# Tuning a minibinder against a DUF3223 protein

How do you cover greasy patches when they sit among charged side chains and exposed backbone? That is the problem at this site on a DUF3223 domain-containing protein from Enterobacterales. A 68-residue minibinder has to bury nonpolar surface without leaving polar groups stranded. All structures and binding effects here are computed, and none has been tested experimentally.

Target sequence: MVYIVADKFYSTKEEIKIEAQRILNKSVMGSKIEGDDYLFLLSLFQNHSEWENKSKGGFSEIITGKASHGTTCFYLKKERNLEDISFIHAIKCLKPKKE

Starting binder: GPPPQQEPATPANRARMRRVTQDFIREAIAAGNAEEALEIGRLFLQMVDQGDQPKGDTDSLDDDDPQQ

Co-folded model of the target and the binder:
């Protein structure tokens, strides 16, 4: 059993958490996430139970920003607002696939 | 079950988030990224003024790590 995110195979949810944390930690706050990092996050977030509600109306970028206690989290940048989205929750929503 | 990823929108939480956002904008302007910092900062301040209080992620998958 494996997990698939952005056409890559992962043996455990912990491996996916490490990759999302790497992207979060290297991101310049407020700057858009690009390239393979963007594709990874987009693929991961589509598993989030609230993805349809959070992505409703479209978004242009995924960025990082501050949460209420000063930690960093991901946001969907929309024309008129920002929508926070949890990568931990998205990972919890992942379903494994047969190899 | 696990709560939503939002803090209560109390006056104290709003004030904290607003200050964090203002400090971020100030630091980005000082670093020479003013145009981008102002655009993104405006969106963050709108989020705060609308009462959104993102909690941020925990580090734990332990409580519900089903392998299904």
């Amino acid at each position: 059993m494996v997990y698939i995110v952005a056409d890559k195979f992962y043996s455990t949810k912990e491996e996916i958490k490490i990759e999302a944390q790497r992207i979060l930690n290297k991101s310049v706050m407020g700057s858009k996430i690009e390239g393979d990092d963007y594709l990874f996050l987009l693929s991961l977030f589509q598993n989030h139970s609230e993805w349809e509600n959070k992505s409703k109306g479209g978004f242009s970028e995924i960025i990082t920003g501050k949460a209420s206690h000063g930690t960093t989290c991901f946001y969907l940048k929309k024309e008129r607002n920002l929508e926070d989205i949890s990568f931990i929750h998205a990972i919890k929503c992942l379903k494994p696939k047969k190899e | 079950g696990p709560p939503p990823q939002q803090e209560p929108a109390t006056p104290a939480n709003r004030a904290r988030m607003r200050r964090v956002t203002q400090d971020f904008i100030r630091e980005a302007i000082a670093a020479g990224n003013a145009e981008e910092a102002l655009e993104i900062g405006r969106l963050f301040l709108q989020m705060v003024d609308q009462g959104d209080q993102p909690k941020g992620d925990t580090d734990s998958l332990d409580d519900d790590d089903p392998q299904q």

Two binder helices lie across the target's strands and nearby loops, while the loop after helix 2 reaches target S86, F87 and I88. Every swap is in the binder and is made on the best design so far.

## 1. Q68→M

The binder is altered by Q68→M, and its predicted grip stays about the same. The terminal glutamine has no steady partner, whereas methionine rests against target H89. A contact at a presumably mobile chain end may be worth little, and the starting design stays.

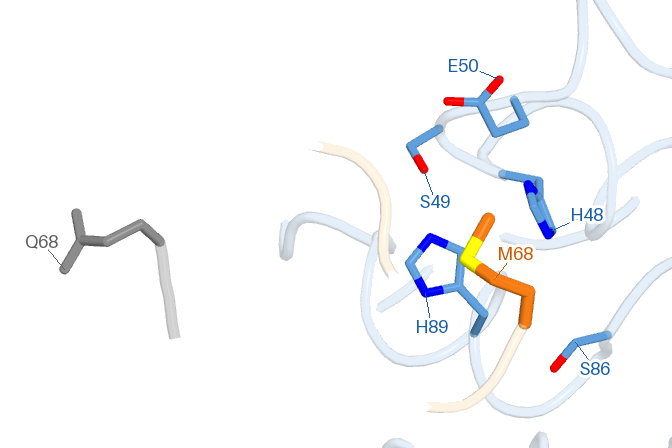
Q68→M near target E50, S86 and H89, with the old binder laid onto the new pose, the old side chain gray, the new one orange and target residues blue. Only one of the repeated predictions is pictured each time, with dashes for its possible hydrogen bonds; only those that persist from model to model count as bonds in the text.

## 2. Q5→D

Let's talk about Q5→D, which is predicted to help binding. Glutamine in this N-terminal loop makes no lasting contact. Aspartate forms a salt bridge with target K54 and hydrogen bonds to target H48 and the S86 backbone. These gains apparently outweigh the like charge of nearby target D84, and D5 is carried forward.

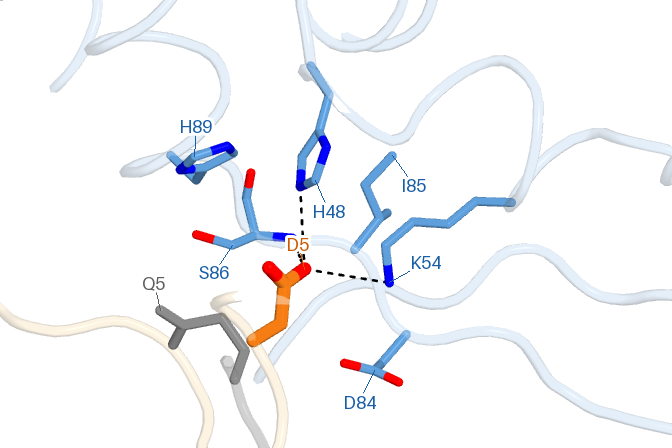
Q5→D among target H48, K54, D84 and S86.

## 3. L43→M

Relative to the best design so far, L43→M makes a poorer predicted binder. Leucine on helix 2 sits against target K77, R80 and L82, and methionine keeps those neighbors while adding N81. The contacts don't explain the loss, though the more flexible side chain may cost more to hold still. L43 stays.

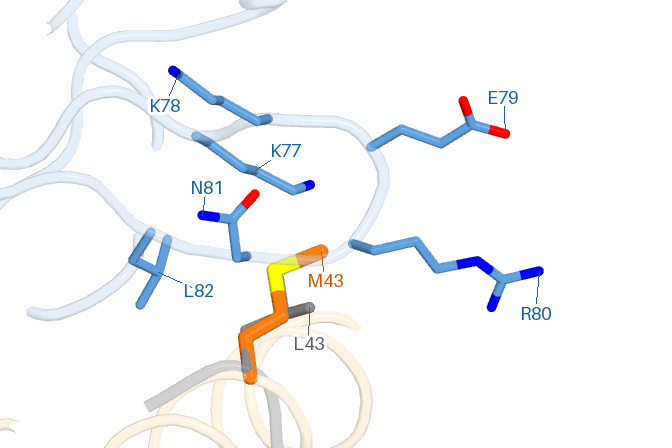
L43→M beside target K77, R80, N81 and L82.

## 4. R16→N and I40→V

The design with R16→N and I40→V is expected to bind less tightly. On helix 1, asparagine preserves arginine's hydrogen bond to the target S68 backbone but loses the packing there. On helix 2, valine still meets target I63 but no longer reaches K77. Either shortening could be responsible, and neither is kept.

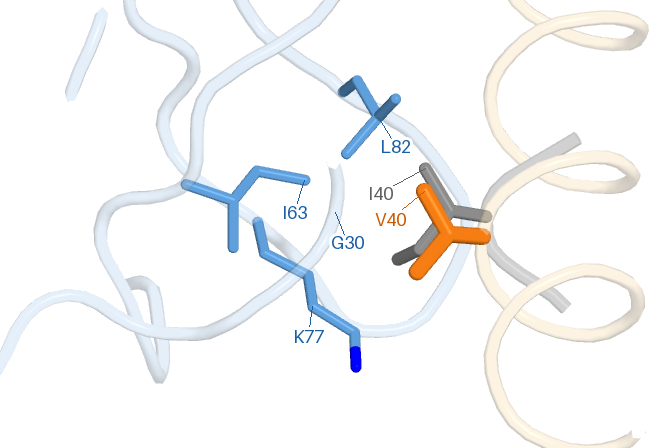
I40→V with target G30, I63, K77 and L82.

## 5. D52→R

Placed in the best design so far, D52→R is strongly favorable to modeled binding. The loop aspartate has no stable partner, while arginine forms salt bridges with target E83 and D84. A long, positive side chain facing this acidic pair probably explains the gain, even though binder D59 loses its backbone hydrogen bond to target K17. R52 is carried forward.

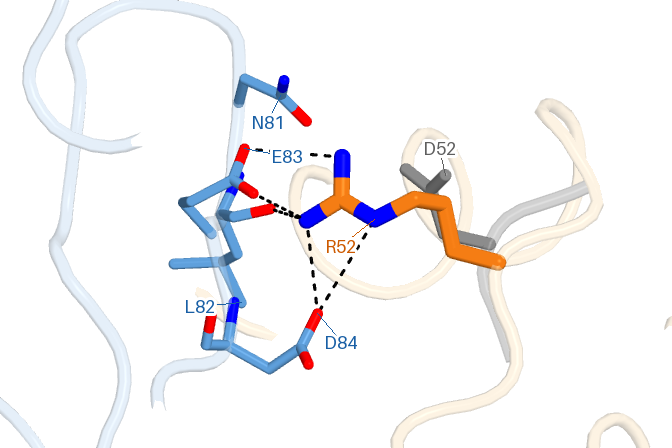
D52→R with target L82, E83 and D84.

## 6. P4→Y, E7→N and V20→W

From what the model says, combining P4→Y, E7→N and V20→W diminishes binding. In the N-terminal loop, tyrosine trades proline's contacts with target E50 and H89 for H69, and asparagine loses glutamate's hydrogen bonds to target S68 and H69. Tryptophan on helix 1 keeps target K66 and adds G70.

The pose also shifts, and binder D5 loses its links to target H48 and K54. No single swap can be blamed, and all are dropped.

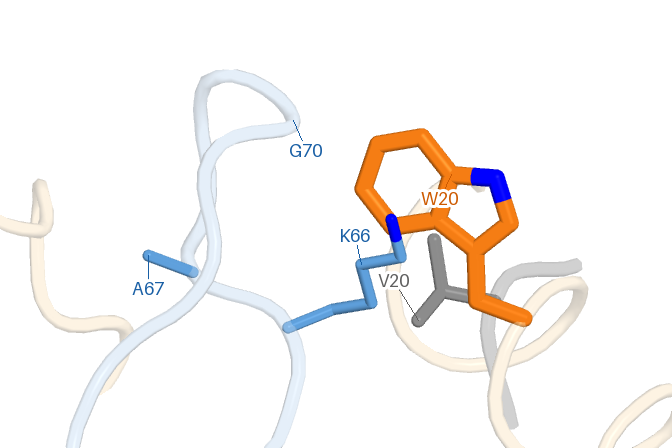
V20→W near target K66, A67 and G70, with the old binder laid onto the new pose.

## 7. Q6→R, R52→V and D57→L

With Q6→R, R52→V and D57→L, the binder's predicted grip loosens. All three sit in loops. Valine gives up the salt bridges to target E83 and D84. R6 takes them over, replacing glutamine's hydrogen bond to D84, but lies near the positive target K54.

Leucine cannot reproduce aspartate's hydrogen bonds to target S86 and the F87 and I88 backbone, and settles against target L24 and T71 instead. Both repulsion and lost bonds may contribute. None is kept.

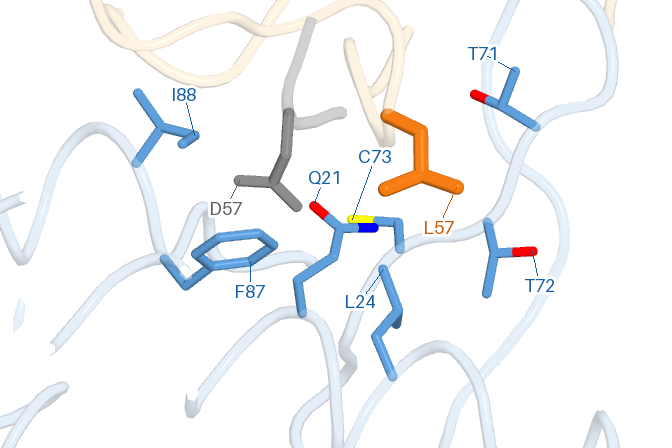
D57→L with target L24, T71, F87 and I88.

## 8. L61→M

Consider L61→M, which is predicted to hurt binding badly. In the C-terminal loop, leucine nestles among target K13, K17, I88 and I91, whereas methionine loses I88. The size of the drop suggests that leucine's branched shape matters beyond simple greasiness. L61 stays.

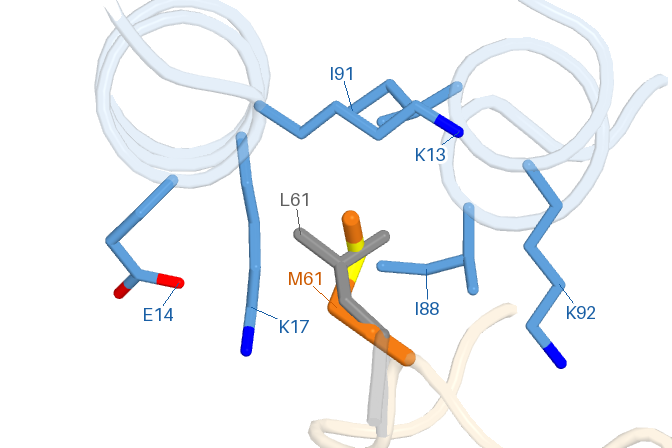
L61→M among target K13, K17, I88 and I91.

## 9. R16→Q and F24→W

Against the best design so far, R16→Q with F24→W gives a far poorer predicted binder. On helix 1, arginine lies against target S68 and H69, while glutamine only grazes H69 and G70. Tryptophan retains target M29 and G30 and hydrogen bonds to the M29 backbone, but loses phenylalanine's contacts with G65 and K66. The pose shifts, possibly to fit the larger ring, although the swaps can't be separated. Both are dropped.

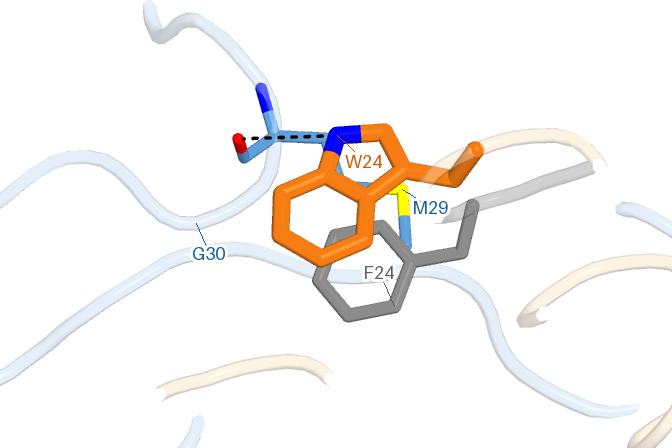
F24→W beside target M29 and G30, with the old binder laid onto the new pose.

## 10. V20→I, F24→W and M47→Q

Taken together, V20→I, F24→W and M47→Q are expected to weaken binding. Isoleucine adds target H69 and G70 to valine's K66 contact, and tryptophan again misses target G65. On helix 2, methionine's contact with target Y75 gives way to glutamine lying against N81 and L82, bonded to the L82 backbone. The new contacts may not repay the lost nonpolar packing. None is carried forward.

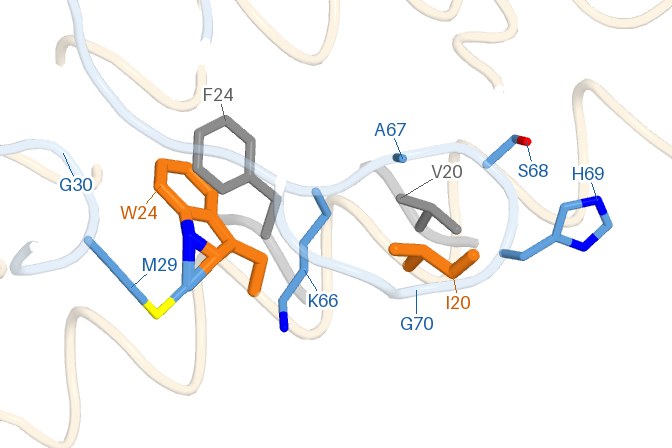
F24→W and V20→I with target M29, G30, K66, H69 and G70.

## 11. K55→F

In the best design so far, K55→F is strongly unfavorable to predicted binding. The loop lysine only brushes target A67 and S68, and phenylalanine adds equally faint contact with H69 and T71, which doesn't explain so large a drop. Elsewhere, binder P4 loses target E50 and H89, and binder D5 loses target H48. K55 stays.

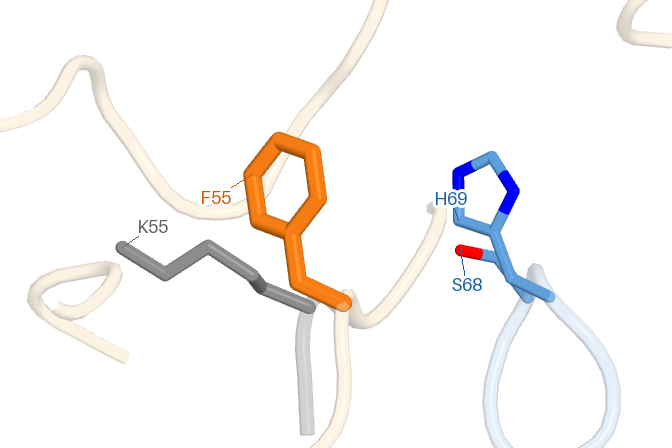
K55→F near target S68 and H69.

## 12. Q50→Y and D57→H

According to the model, Q50→Y with D57→H greatly diminishes binding. On helix 2, glutamine skims target N81, and tyrosine finds no steady partner. Histidine at 57 retains only packing against target I88, losing aspartate's hydrogen bonds. That makes it the likelier cause, since a small carboxylate suits backbone NH groups, but it isn't tested alone. Neither swap is kept.

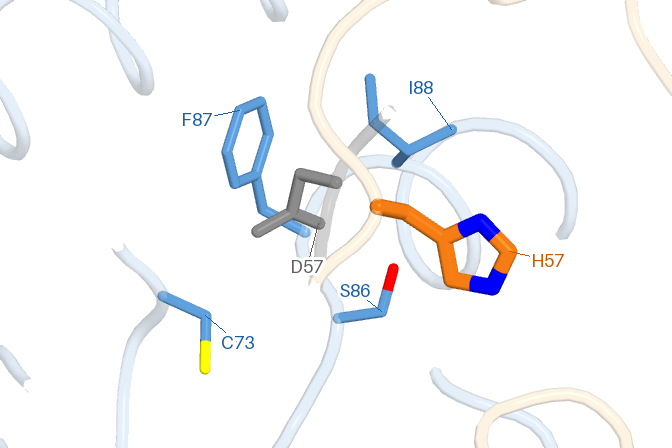
D57→H with target S86, F87 and I88.

## 13. A28→V and E36→I

The binder takes A28→V and E36→I, and its predicted grip tightens. On helix 1, valine packs against target M29, which alanine hardly reaches. On helix 2, an unpartnered glutamate becomes an isoleucine that grazes target G30. Together they plausibly cover this nonpolar patch better, and both are carried forward.

The binder P4 and D5 contacts lost in design 11 vanish here too, so losing them need not spoil a design.

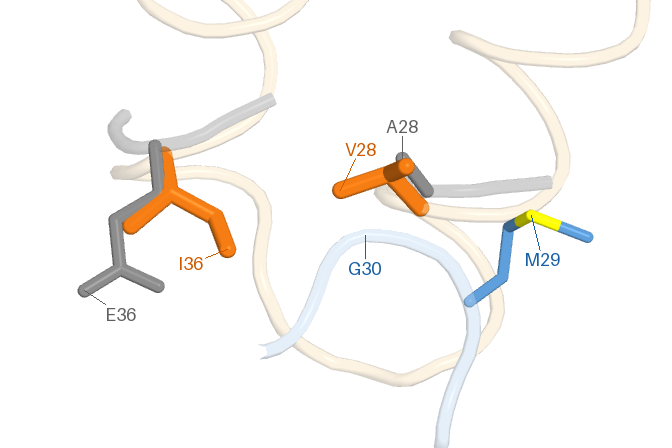
A28→V and E36→I beside target M29 and G30.

## 14. Q53→N

Take Q53→N, which is predicted to hurt binding. Both loop amides make only glancing contact with target S68. Binder K55 and D57 gain backbone hydrogen bonds to target T71 and T72, respectively, while binder V20 loses target S68. These changes offer no clear explanation, and the swap is dropped.

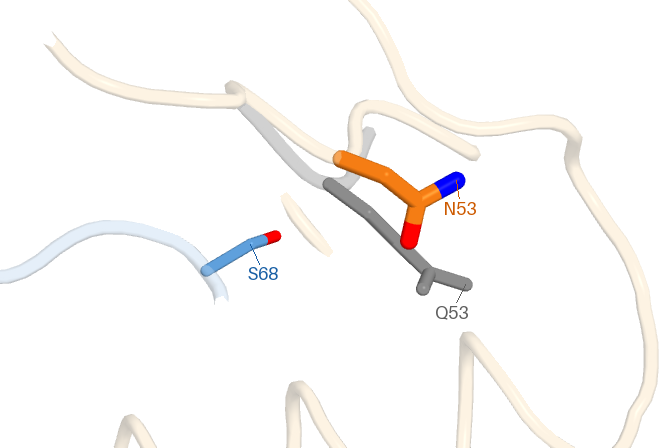
Q53→N near target S68.

## 15. D57→T and S60→M

Compared with the best design so far, D57→T plus S60→M makes a weaker binder in the model. Threonine touches target F87 but makes none of aspartate's hydrogen bonds. Further along the loop, serine lightly touches target K17 and I88, while methionine bonds through its backbone to target K92. That gain may not cover the loss at 57, and neither swap is kept.

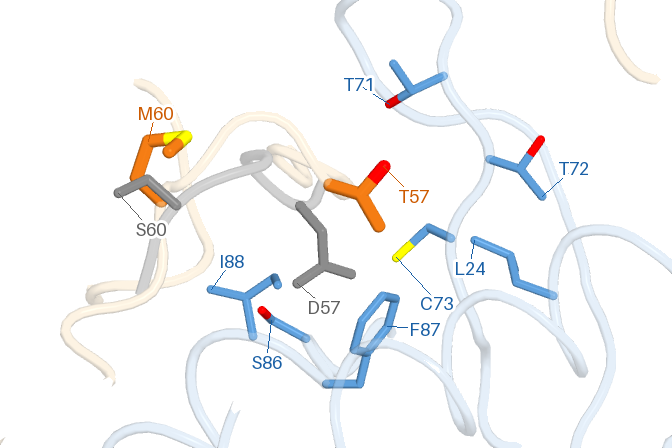
D57→T and S60→M with target S86, F87 and I88.

## 16. A31→G, F44→M and Q53→V

The model says that A31→G, F44→M and Q53→V together enhance binding. Glycine on helix 1 loses alanine's faint contact with target V28. Methionine on helix 2 keeps phenylalanine's contact with target L82 but not Y75, and the loop valine, like glutamine, just brushes target S68.

Nothing local explains the gain. Binder P4 regains target E50 and H89, and binder D5 regains target H48, so the overall fit may improve. All three swaps are kept, with no individual credit.

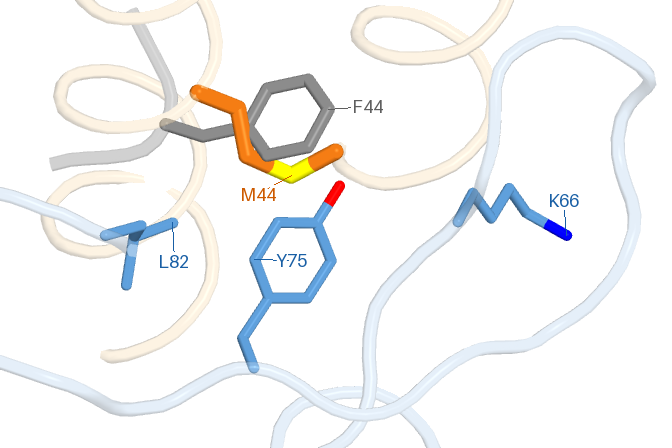
F44→M with target K66, Y75 and L82.

## What this target wants from a binder

Design 16 is the best overall and is predicted to bind far better than the start. It carries Q5→D, A28→V, A31→G, E36→I, F44→M, D52→R and Q53→V.

Final binder: GPPPDQEPATPANRARMRRVTQDFIREVIAGGNAEIALEIGRLMLQMVDQGRVPKGDTDSLDDDDPQQ

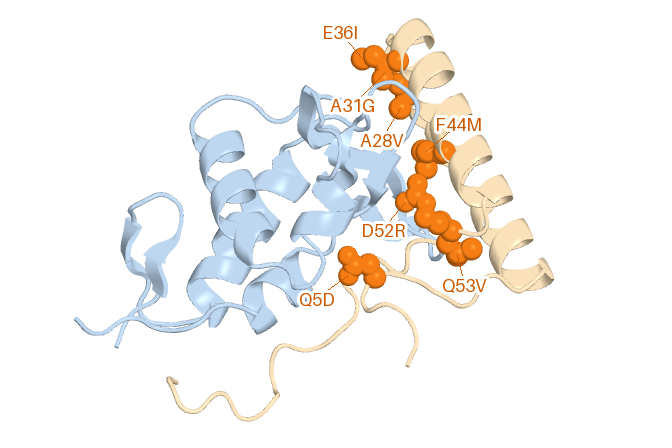
The final complex, with the target pale blue, the binder pale orange and side chains that differ from the start shown as orange spheres.

The predictions most clearly favor matched charges in the binder's loops: arginine at 52 for target E83 and D84, and aspartate at 5 for target K54 and H48. They also favor aspartate at 57, hydrogen bonded to target S86 through I88, although its replacements always come with other swaps.

For packing, they prefer leucine to methionine at binder 43 and especially 61. Grouped swaps give softer support to binder F24, V28 and I36 around target M29 and G30, binder R16 at target S68 and H69, binder I40 at target I63, and binder M47 at target Y75.

They disfavor phenylalanine at binder 55, asparagine at 53 and the tested combinations with tryptophan at 20 or 24. In these models, side-chain shape and well-placed charge count for more than extra bulk or extra contacts.